Researcher: The target is a DUF6916 family protein from Sphingomonas: MTEELLPRPMVLEEFTPLVGKIVRVDCEPRNVDLTLVEAAPLPDRGATPRPPFVVIFHSDPKVKLLAGIYAMRSGSFGPALVYLENTVPPRDAVPGHYYQAVFN

The starting nanobody, numbered sequentially along its chain, is: QVQLQESGGGLVQAGGSLRLSCAASGSISKFLYMGWYRQAPGKEREQVAGILLTGGTNYADSVKGRFTISRDNDTVYLQMNSLKPEDTAVYYCAAYSILSAYRGRGSPYWGQGTQVTVSS

This is the structural model for those sequences.
Amino acid sequence: MTEELLPRPMVLEEFTPLVGKIVRVDCEPRNVDLTLVEAAPLPDRGATPRPPFVVIFHSDPKVKLLAGIYAMRSGSFGPALVYLENTVPPRDAVPGHYYQAVFN
Amino acid sequence: QVQLQESGGGLVQAGGSLRLSCAASGSISKFLYMGWYRQAPGKEREQVAGILLTGGTNYADSVKGRFTISRDNDTVYLQMNSLKPEDTAVYYCAAYSILSAYRGRGSPYWGQGTQVTVSS
Repeated sequence: MTEELLPRPMVLEEFTPLVGKIVRVDCEPRNVDLTLVEAAPLPDRGATPRPPFVVIFHSDPKVKLLAGIYAMRSGSFGPALVYLENTVPPRDAVPGHYYQAVFN
Repeated sequence: QVQLQESGGGLVQAGGSLRLSCAASGSISKFLYMGWYRQAPGKEREQVAGILLTGGTNYADSVKGRFTISRDNDTVYLQMNSLKPEDTAVYYCAAYSILSAYRGRGSPYWGQGTQVTVSS
């Protein structure tokens, strides 16, 4: 039996230990490495089943991901499905591409 | 608190080599990007080389093929070969923190600089 990776709920505390660590993302033609640069709560108005949060990733300028769902792993974390989309980099940001994953 | 300490500068003849080092202290800091900048008298500070946590590197066109950046955790090195008088400058280490706050952005940390002088 081949086991298929399925979406699951996640919480901020799964990502905070990964801040400053490299995460690997499965994609074609080869897997890519991102750095998790921020994991932070979002304002919570009580409308979501779990407290909302955002995770920000950075990639080398030579690595560009399209928005989509990716299997992601780092050490004992994952593999887990994470939806990534491009986001506006901070002012005076380190060159490269920035992606966000928003959890609500 | 993060502190950067450069070492390895000095006087060298054209065609020679130097290796710069920059050690970061502040035991819980992680840096997305570390790099070397230089400033010659009367000129603006310019980027020389940088390296990402993931290993990606970039170089100014003027040093490509002669300089090599590397890093070991929070220590960054610049191997400078085939030095030219035009490389004479104060070299500064810079480090860009990974530490995040929900709406915060970090400025780079700078070292105090180390003088590199290349004589003809």

Modeller: All structures and binding outcomes here come from computation, not measurement.

Researcher: Does Ile98Ser, in the binder's CDR3, strengthen its hold on the target?

Modeller: No, predicted binding gets weaker. Ile98 rests against the target's Gly20 and Val37, and with serine the binder has no reliable placement. Serine is probably too small and polar for that patch. The starting design remains the baseline.

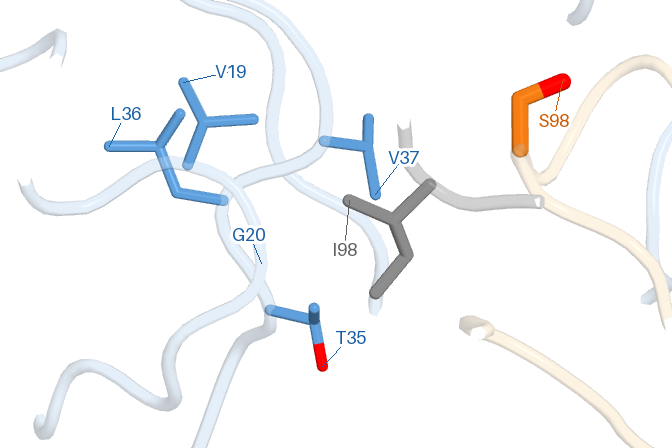
Ile98Ser overlaid on the earlier pose, with the old side chain gray, the new one orange and target residues, including Gly20 and Val37, blue. Here and below, any dashes link polar atoms that lie close in one sampled model; the text goes by what most predictions agree on, which may be fewer bonds.

Researcher: If the binder carried Tyr33Trp and Ala101Gln, would binding get stronger?

Modeller: No, it is predicted to weaken. In the baseline, CDR1's Tyr33 contacts target Val94, and CDR3's Ala101 grazes target Glu38. The variant cannot be placed with confidence, so crowding by either larger side chain is only a guess.

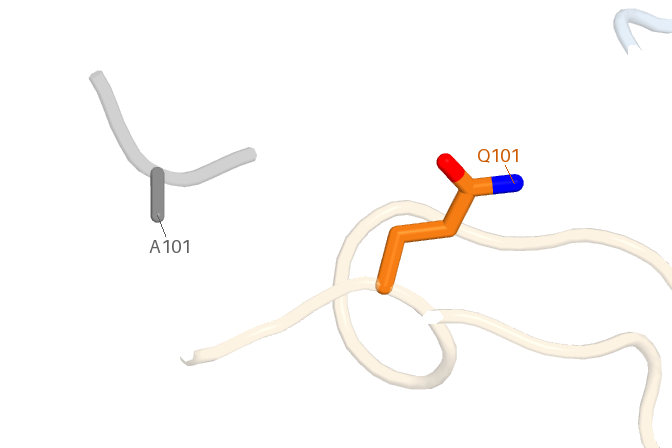
Ala101Gln overlaid on the earlier pose, with no target residue close enough to show.

Researcher: Relative to the baseline, is the Lys30Ser variant tighter or looser?

Modeller: Tighter, as modelled, and it becomes the baseline. At this CDR1 position both lysine and serine only brush target Gly20, so the contacts don't explain the gain.

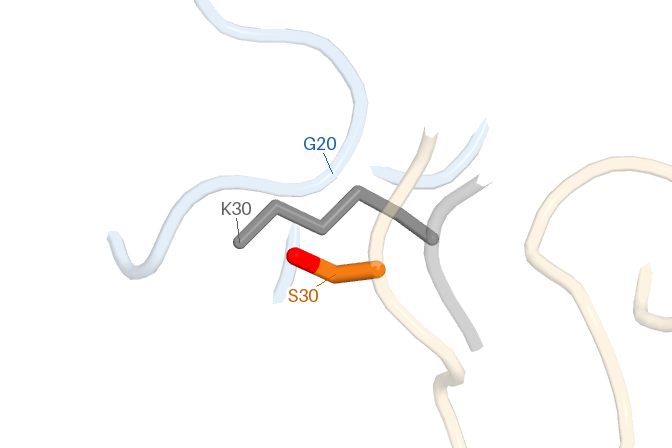
Lys30Ser beside target Gly20.

Researcher: True or false: Leu52Tyr with Ile98Asn would favor binding.

Modeller: True in the prediction, and both carry forward. In CDR2, Tyr52 keeps leucine's contacts with target His58 and Asp60, adds Pro61 and Val94, and hydrogen-bonds to the Pro95 backbone. Nearby, binder Thr54 reaches target Leu34, and the binder's Gly56 backbone bonds to Asp60. Asn98 gives up target Gly20 and only skims Val37. Tyrosine's ring and hydroxyl plausibly outweigh that loss, though this round doesn't separate the replacements.

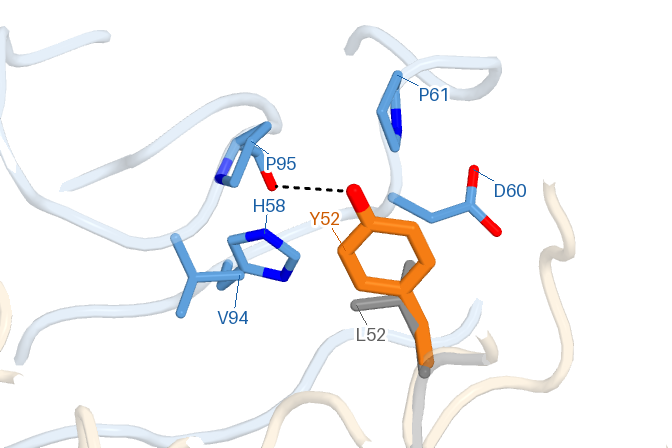
Leu52Tyr among target His58, Asp60, Pro61, Val94 and Pro95.

Researcher: Do Ile28Thr, Tyr96Trp and Asn98Val strengthen the binder's hold?

Modeller: Yes, predicted binding strengthens greatly, and all three join the baseline. Val98 restores nonpolar contact with target Gly20 and Val37. Trp96, in CDR3, lies against target Val94 as tyrosine does, while CDR1's position 28 has no steady contact either way. Binder Ser30 now settles against Gly20 and binder Arg103 against target Glu38, although Tyr52 leaves Val94. Covering the Val37 patch again probably helps, but the gain belongs to the set.

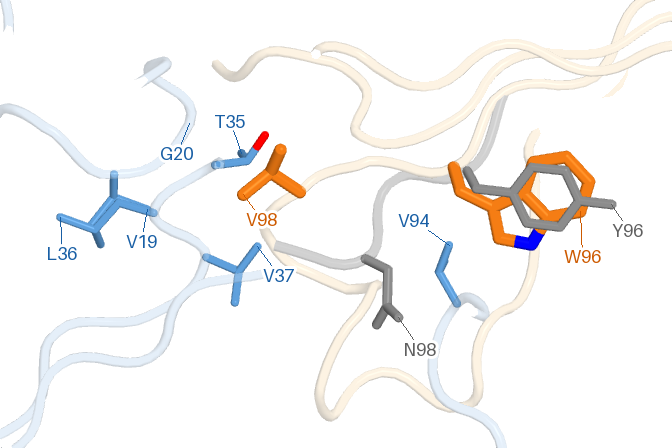
Asn98Val and Tyr96Trp near target Gly20, Val37 and Val94, with the old binder overlaid on the new pose.

Researcher: If the binder carried Leu32Trp and Leu99Arg, would binding get stronger?

Modeller: No, it is expected to weaken sharply. CDR1's Leu32 sits among target Thr35, Val37, His58 and Val94. Tryptophan keeps these and adds target Tyr98, but the binder shifts, and its Ser30 loses both packing and a hydrogen bond to the Gly20 backbone. Position 99 in CDR3 makes only glancing contact before and after. The bulky ring may be displacing the binder, though arginine could contribute.

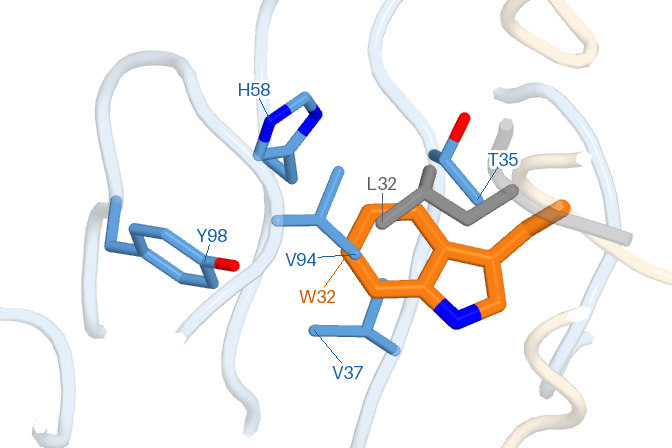
Leu32Trp among target Thr35, Val37, His58, Val94 and Tyr98.

Researcher: Is a variant with Leu32Lys, Gly56Glu and Val98Thr tighter or looser than the baseline?

Modeller: Far looser in the prediction, with no dependable pose. Each replacement has a possible cost: lysine brings charge into leucine's largely nonpolar site, glutamate puts an acid where the binder's backbone bonds to target Asp60, and threonine adds polarity against target Gly20 and Val37.

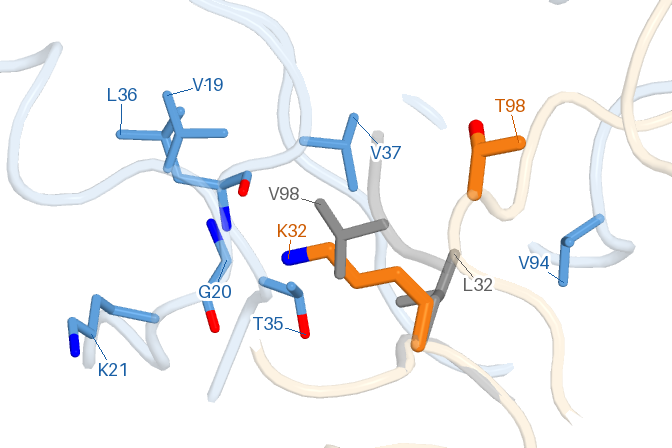
Leu32Lys and Val98Thr overlaid on the earlier pose, near target Gly20, Thr35, Val37 and Val94.

Researcher: True or false: Tyr52Asn, Tyr102Gln and Gly106Tyr would favor binding.

Modeller: False; they strongly disfavor predicted binding, and no convincing pose emerges. In the baseline's CDR3, Tyr102 spans target Val37, Glu38, Ile56, Pro89, Pro90 and Tyr98, while Gly106 hardly meets target Asp92. Losing the well-packed rings at 52 and 102 together is a likely cause.

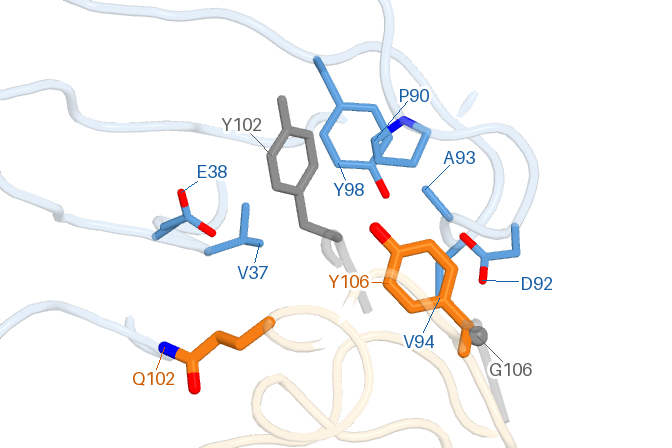
Tyr102Gln and Gly106Tyr overlaid on the earlier pose, near target Val37, Glu38, Pro90, Asp92 and Tyr98.

Researcher: Do Trp96Ile and Tyr102Thr strengthen the hold?

Modeller: No, computed binding gets much weaker. Ile96 still meets target Val94, but Thr102 retains only target Val37 and Glu38, and binder Arg103 loses its salt bridge to Glu38. Threonine seems too short to reach the rest of tyrosine's site, although the smaller residue at 96 may also matter.

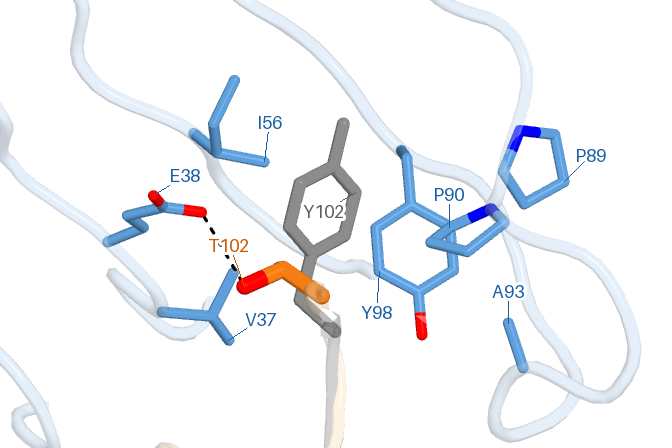
Tyr102Thr with target Val37, Glu38, Ile56, Pro89, Pro90 and Tyr98.

Researcher: If the binder carried Leu32His and Gly104His, would binding get stronger?

Modeller: No, it is predicted to weaken greatly. His32 gains a hydrogen bond to target His58 but loses Val37, and binder Ser30 comes off target Gly20. CDR3's position 104 makes no lasting contact with either residue in place. A polar bond may be poor compensation for leucine's hydrophobic fit.

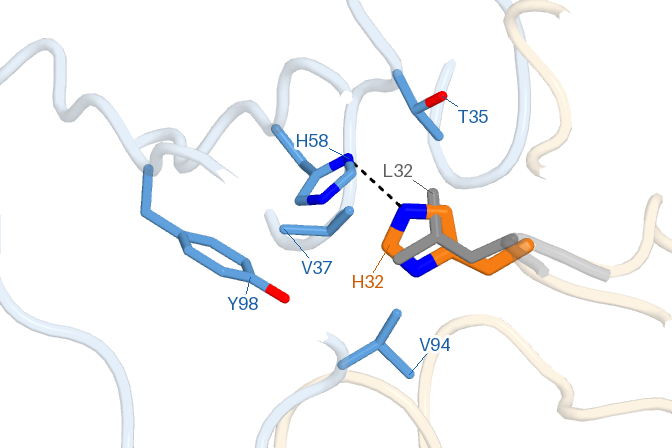
Leu32His beside target Thr35, Val37, His58 and Val94.

Researcher: Is the Tyr52Ile variant tighter or looser than the baseline?

Modeller: Much looser, as modelled, and its placement is uncertain. This lone replacement shows that Tyr52 matters. Isoleucine cannot hydrogen-bond to the target's Pro95 backbone, and its branched shape probably fits His58, Asp60 and Pro61 less well than the ring.

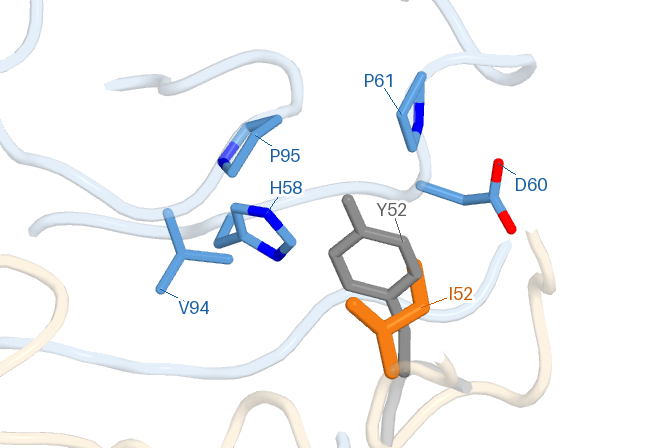
Tyr52Ile near target His58, Asp60, Pro61 and Pro95.

Researcher: True or false: Tyr33Val, Ala101Tyr and Gly106Arg would favor binding.

Modeller: False; predicted binding falls steeply. Val33 keeps contact with target Val94, and Arg106 only skims the target loop around Asp92. Ala101 lies against Val94 with a backbone-to-backbone hydrogen bond. Tyr101 abandons that, bonds to the target's Val88 backbone and covers Ile56, Pro89, Pro90 and Tyr98, while binder Tyr102 loses those prolines and Tyr98. The neighboring rings appear to compete for one site.

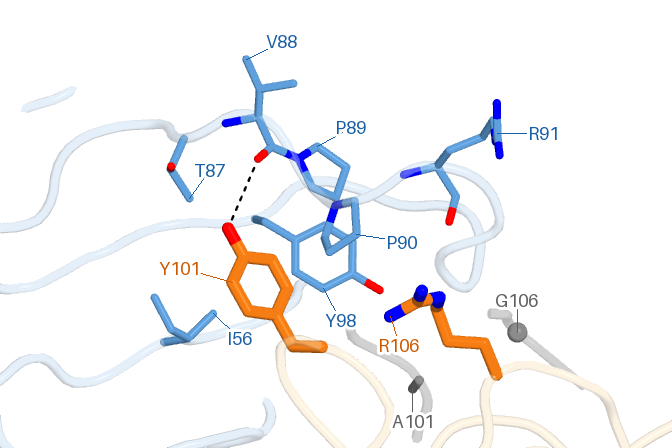
Ala101Tyr and Gly106Arg near target Ile56, Val88, Pro89, Pro90 and Tyr98, with the old binder overlaid on the new pose.

Researcher: Does Arg105Lys strengthen the hold?

Modeller: No, predicted binding stays roughly where it is, and the baseline keeps arginine. This CDR3 residue only grazes target Asp92, and lysine makes no steady contact, so there seems little to lose.

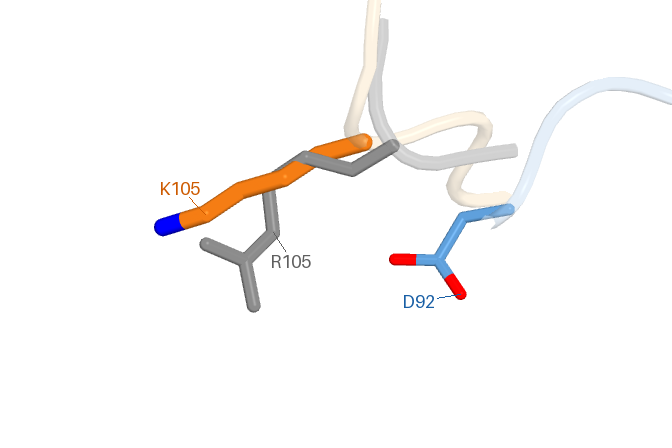
Arg105Lys near target Asp92.

Researcher: If the binder carried Tyr33Arg, Thr54Leu and Thr57Pro, would binding get stronger?

Modeller: No, it is expected to be far weaker, with no trustworthy pose. In the baseline, Tyr33 meets target Val94, Thr54 lies against target Asp33 and Leu34, and the Thr57 backbone bonds to target Lys62. Charge beside Val94 or a proline distorting CDR2 could be responsible, but no replacement is isolated.

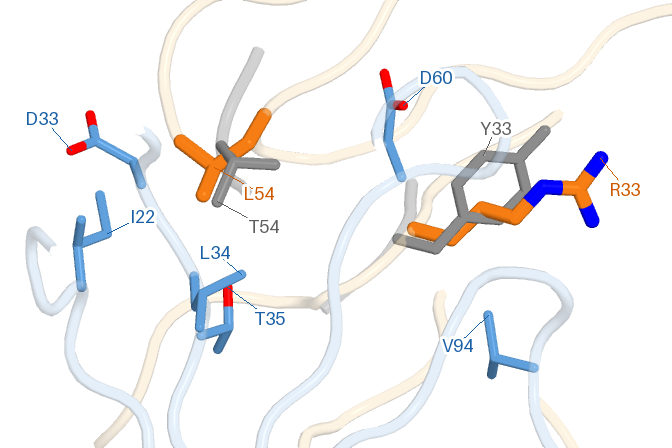
Thr54Leu and Tyr33Arg near target Ile22, Asp33, Leu34 and Val94.

Researcher: Is the variant with Gly56Asp and Tyr102Phe tighter or looser than the baseline?

Modeller: Looser, by prediction. Asp56 trades glycine's backbone hydrogen bond for a negative charge close to target Asp60. Phe102 keeps target Ile56, Pro89, Pro90 and Tyr98 and adds Thr87, but leaves Val37 and Glu38. Both charge repulsion and the missing hydroxyl may contribute.

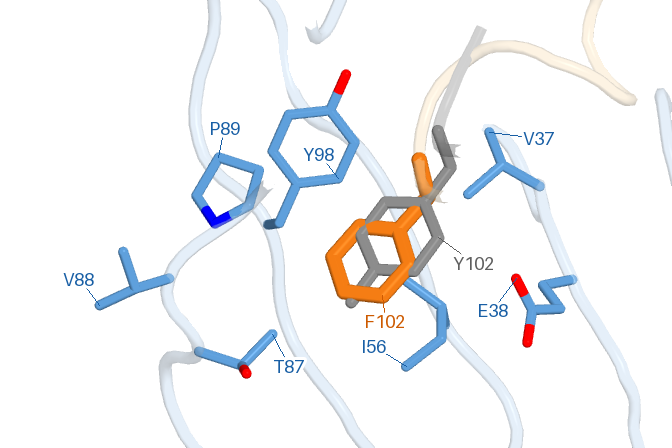
Tyr102Phe with target Val37, Glu38, Ile56, Thr87, Pro89 and Tyr98.

Researcher: True or false: Val98Phe with Arg105Lys would favor binding.

Modeller: False; the pair heavily disfavors modelled binding. Arg105Lys alone changes little, which points to Phe98. It keeps target Gly20 and Val37 and adds Thr35, but binder Ser30 loses its packing and hydrogen bond at Gly20. The ring is probably too large to share that surface.

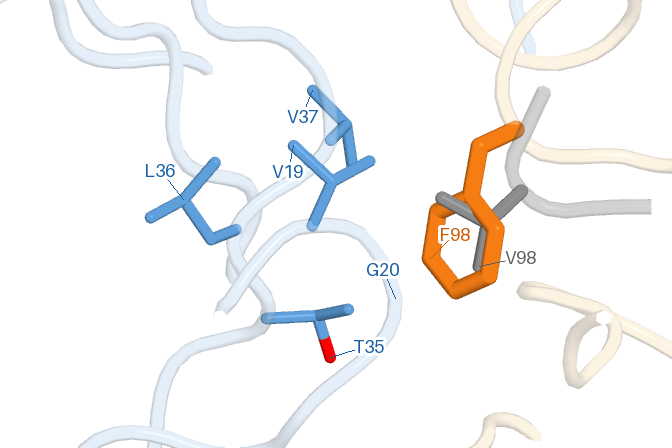
Val98Phe against target Gly20, Thr35 and Val37.

Researcher: Does Gly106Lys strengthen the hold?

Modeller: No, computed binding is about the same, so glycine stays. Lysine makes fuller contact with target Asp92, but no salt bridge appears, and contact at this spot seems to add little.

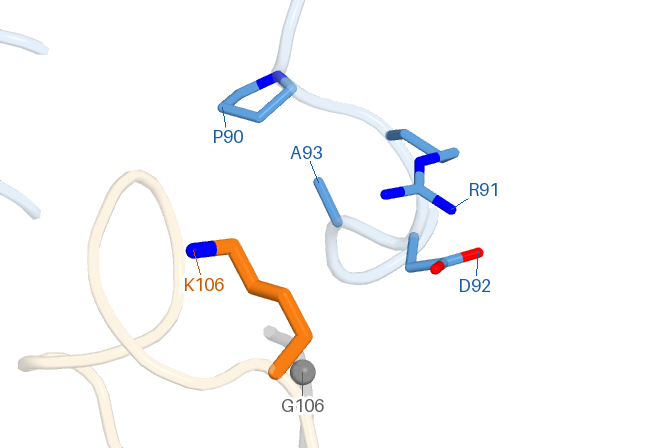
Gly106Lys beside target Pro90, Arg91, Asp92 and Ala93.

Researcher: If the binder carried Tyr52Leu, Gly56Ser and Pro108Arg, would binding get stronger?

Modeller: No, the prediction is a large weakening. Leu52 keeps target His58 and Asp60 but loses Pro61 and the Pro95 hydrogen bond. Ser56 touches Asp60 without glycine's backbone bond. In CDR3, Arg108 forms a salt bridge with target Asp92 where proline has no steady contact, but the binder shifts and its Ser30 leaves target Gly20. The new bridge apparently cannot offset these losses.

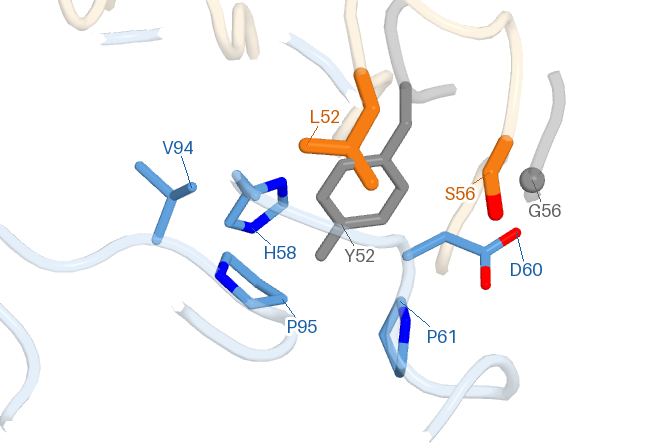
Tyr52Leu and Gly56Ser near target His58, Asp60, Pro61 and Pro95.

Researcher: Is a variant with Thr54Gln, Leu99Glu and Ala101Ser tighter or looser than the baseline?

Modeller: Far looser, as predicted. Gln54 keeps target Asp33 and Leu34, adds Ile22 and Ser59, and hydrogen-bonds to Thr35 and His58. Ser101 preserves alanine's interactions with target Val94, and Glu99 loses only a faint touch on target Val19. These contacts don't account for the drop.

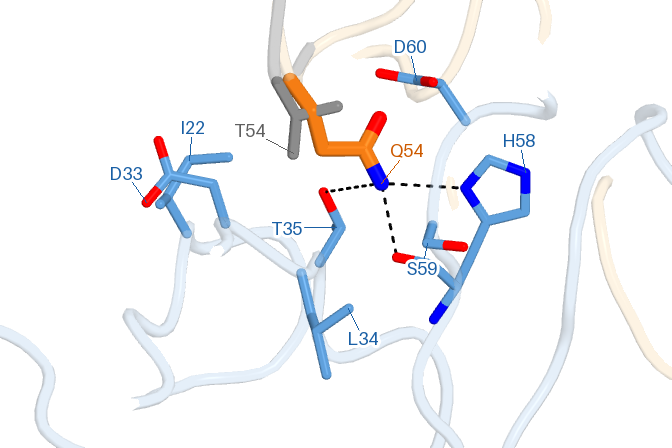
Thr54Gln among target Ile22, Asp33, Leu34, Thr35, His58 and Ser59.

Researcher: Which design is best overall?

Modeller: The baseline from the fifth round, predicted to bind far better than the start. It carries Ile28Thr, Lys30Ser, Leu52Tyr, Tyr96Trp and Ile98Val: QVQLQESGGGLVQAGGSLRLSCAASGSTSSFLYMGWYRQAPGKEREQVAGIYLTGGTNYADSVKGRFTISRDNDTVYLQMNSLKPEDTAVYYCAAWSVLSAYRGRGSPYWGQGTQVTVSS

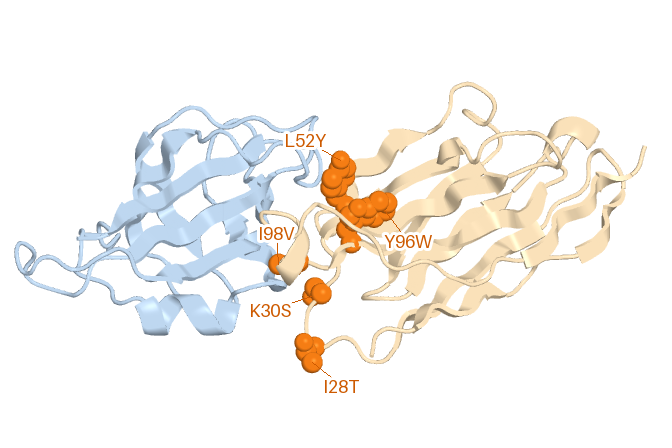
The final complex, with the target pale blue, the binder pale orange and side chains that differ from the start as orange spheres.

Researcher: What does this target want from a binder?

Modeller: The predictions most clearly favor tyrosine at binder position 52, reaching target Pro61 and the Pro95 backbone, a modest hydrophobic residue such as valine at 98, against target Gly20 and Val37, and serine over lysine at 30.

Less directly, from combined replacements, they favor leucine at 32 between target Val37, His58 and Val94, and tyrosine at 102 across target Ile56, Pro89, Pro90 and Tyr98. Binder Tyr33, Trp96 and a small Ala101 surround Val94, while binder Gly56 bonds through its backbone to target Asp60 and binder Arg103 pairs with target Glu38.

Designs fare worse in the predictions when they add bulk or charge at 32, put a large ring at 98 or 101, remove the ring at 52 or 102, or set an acid beside Asp60. Extra contacts are no guarantee of improvement, especially when existing ones are lost to make room.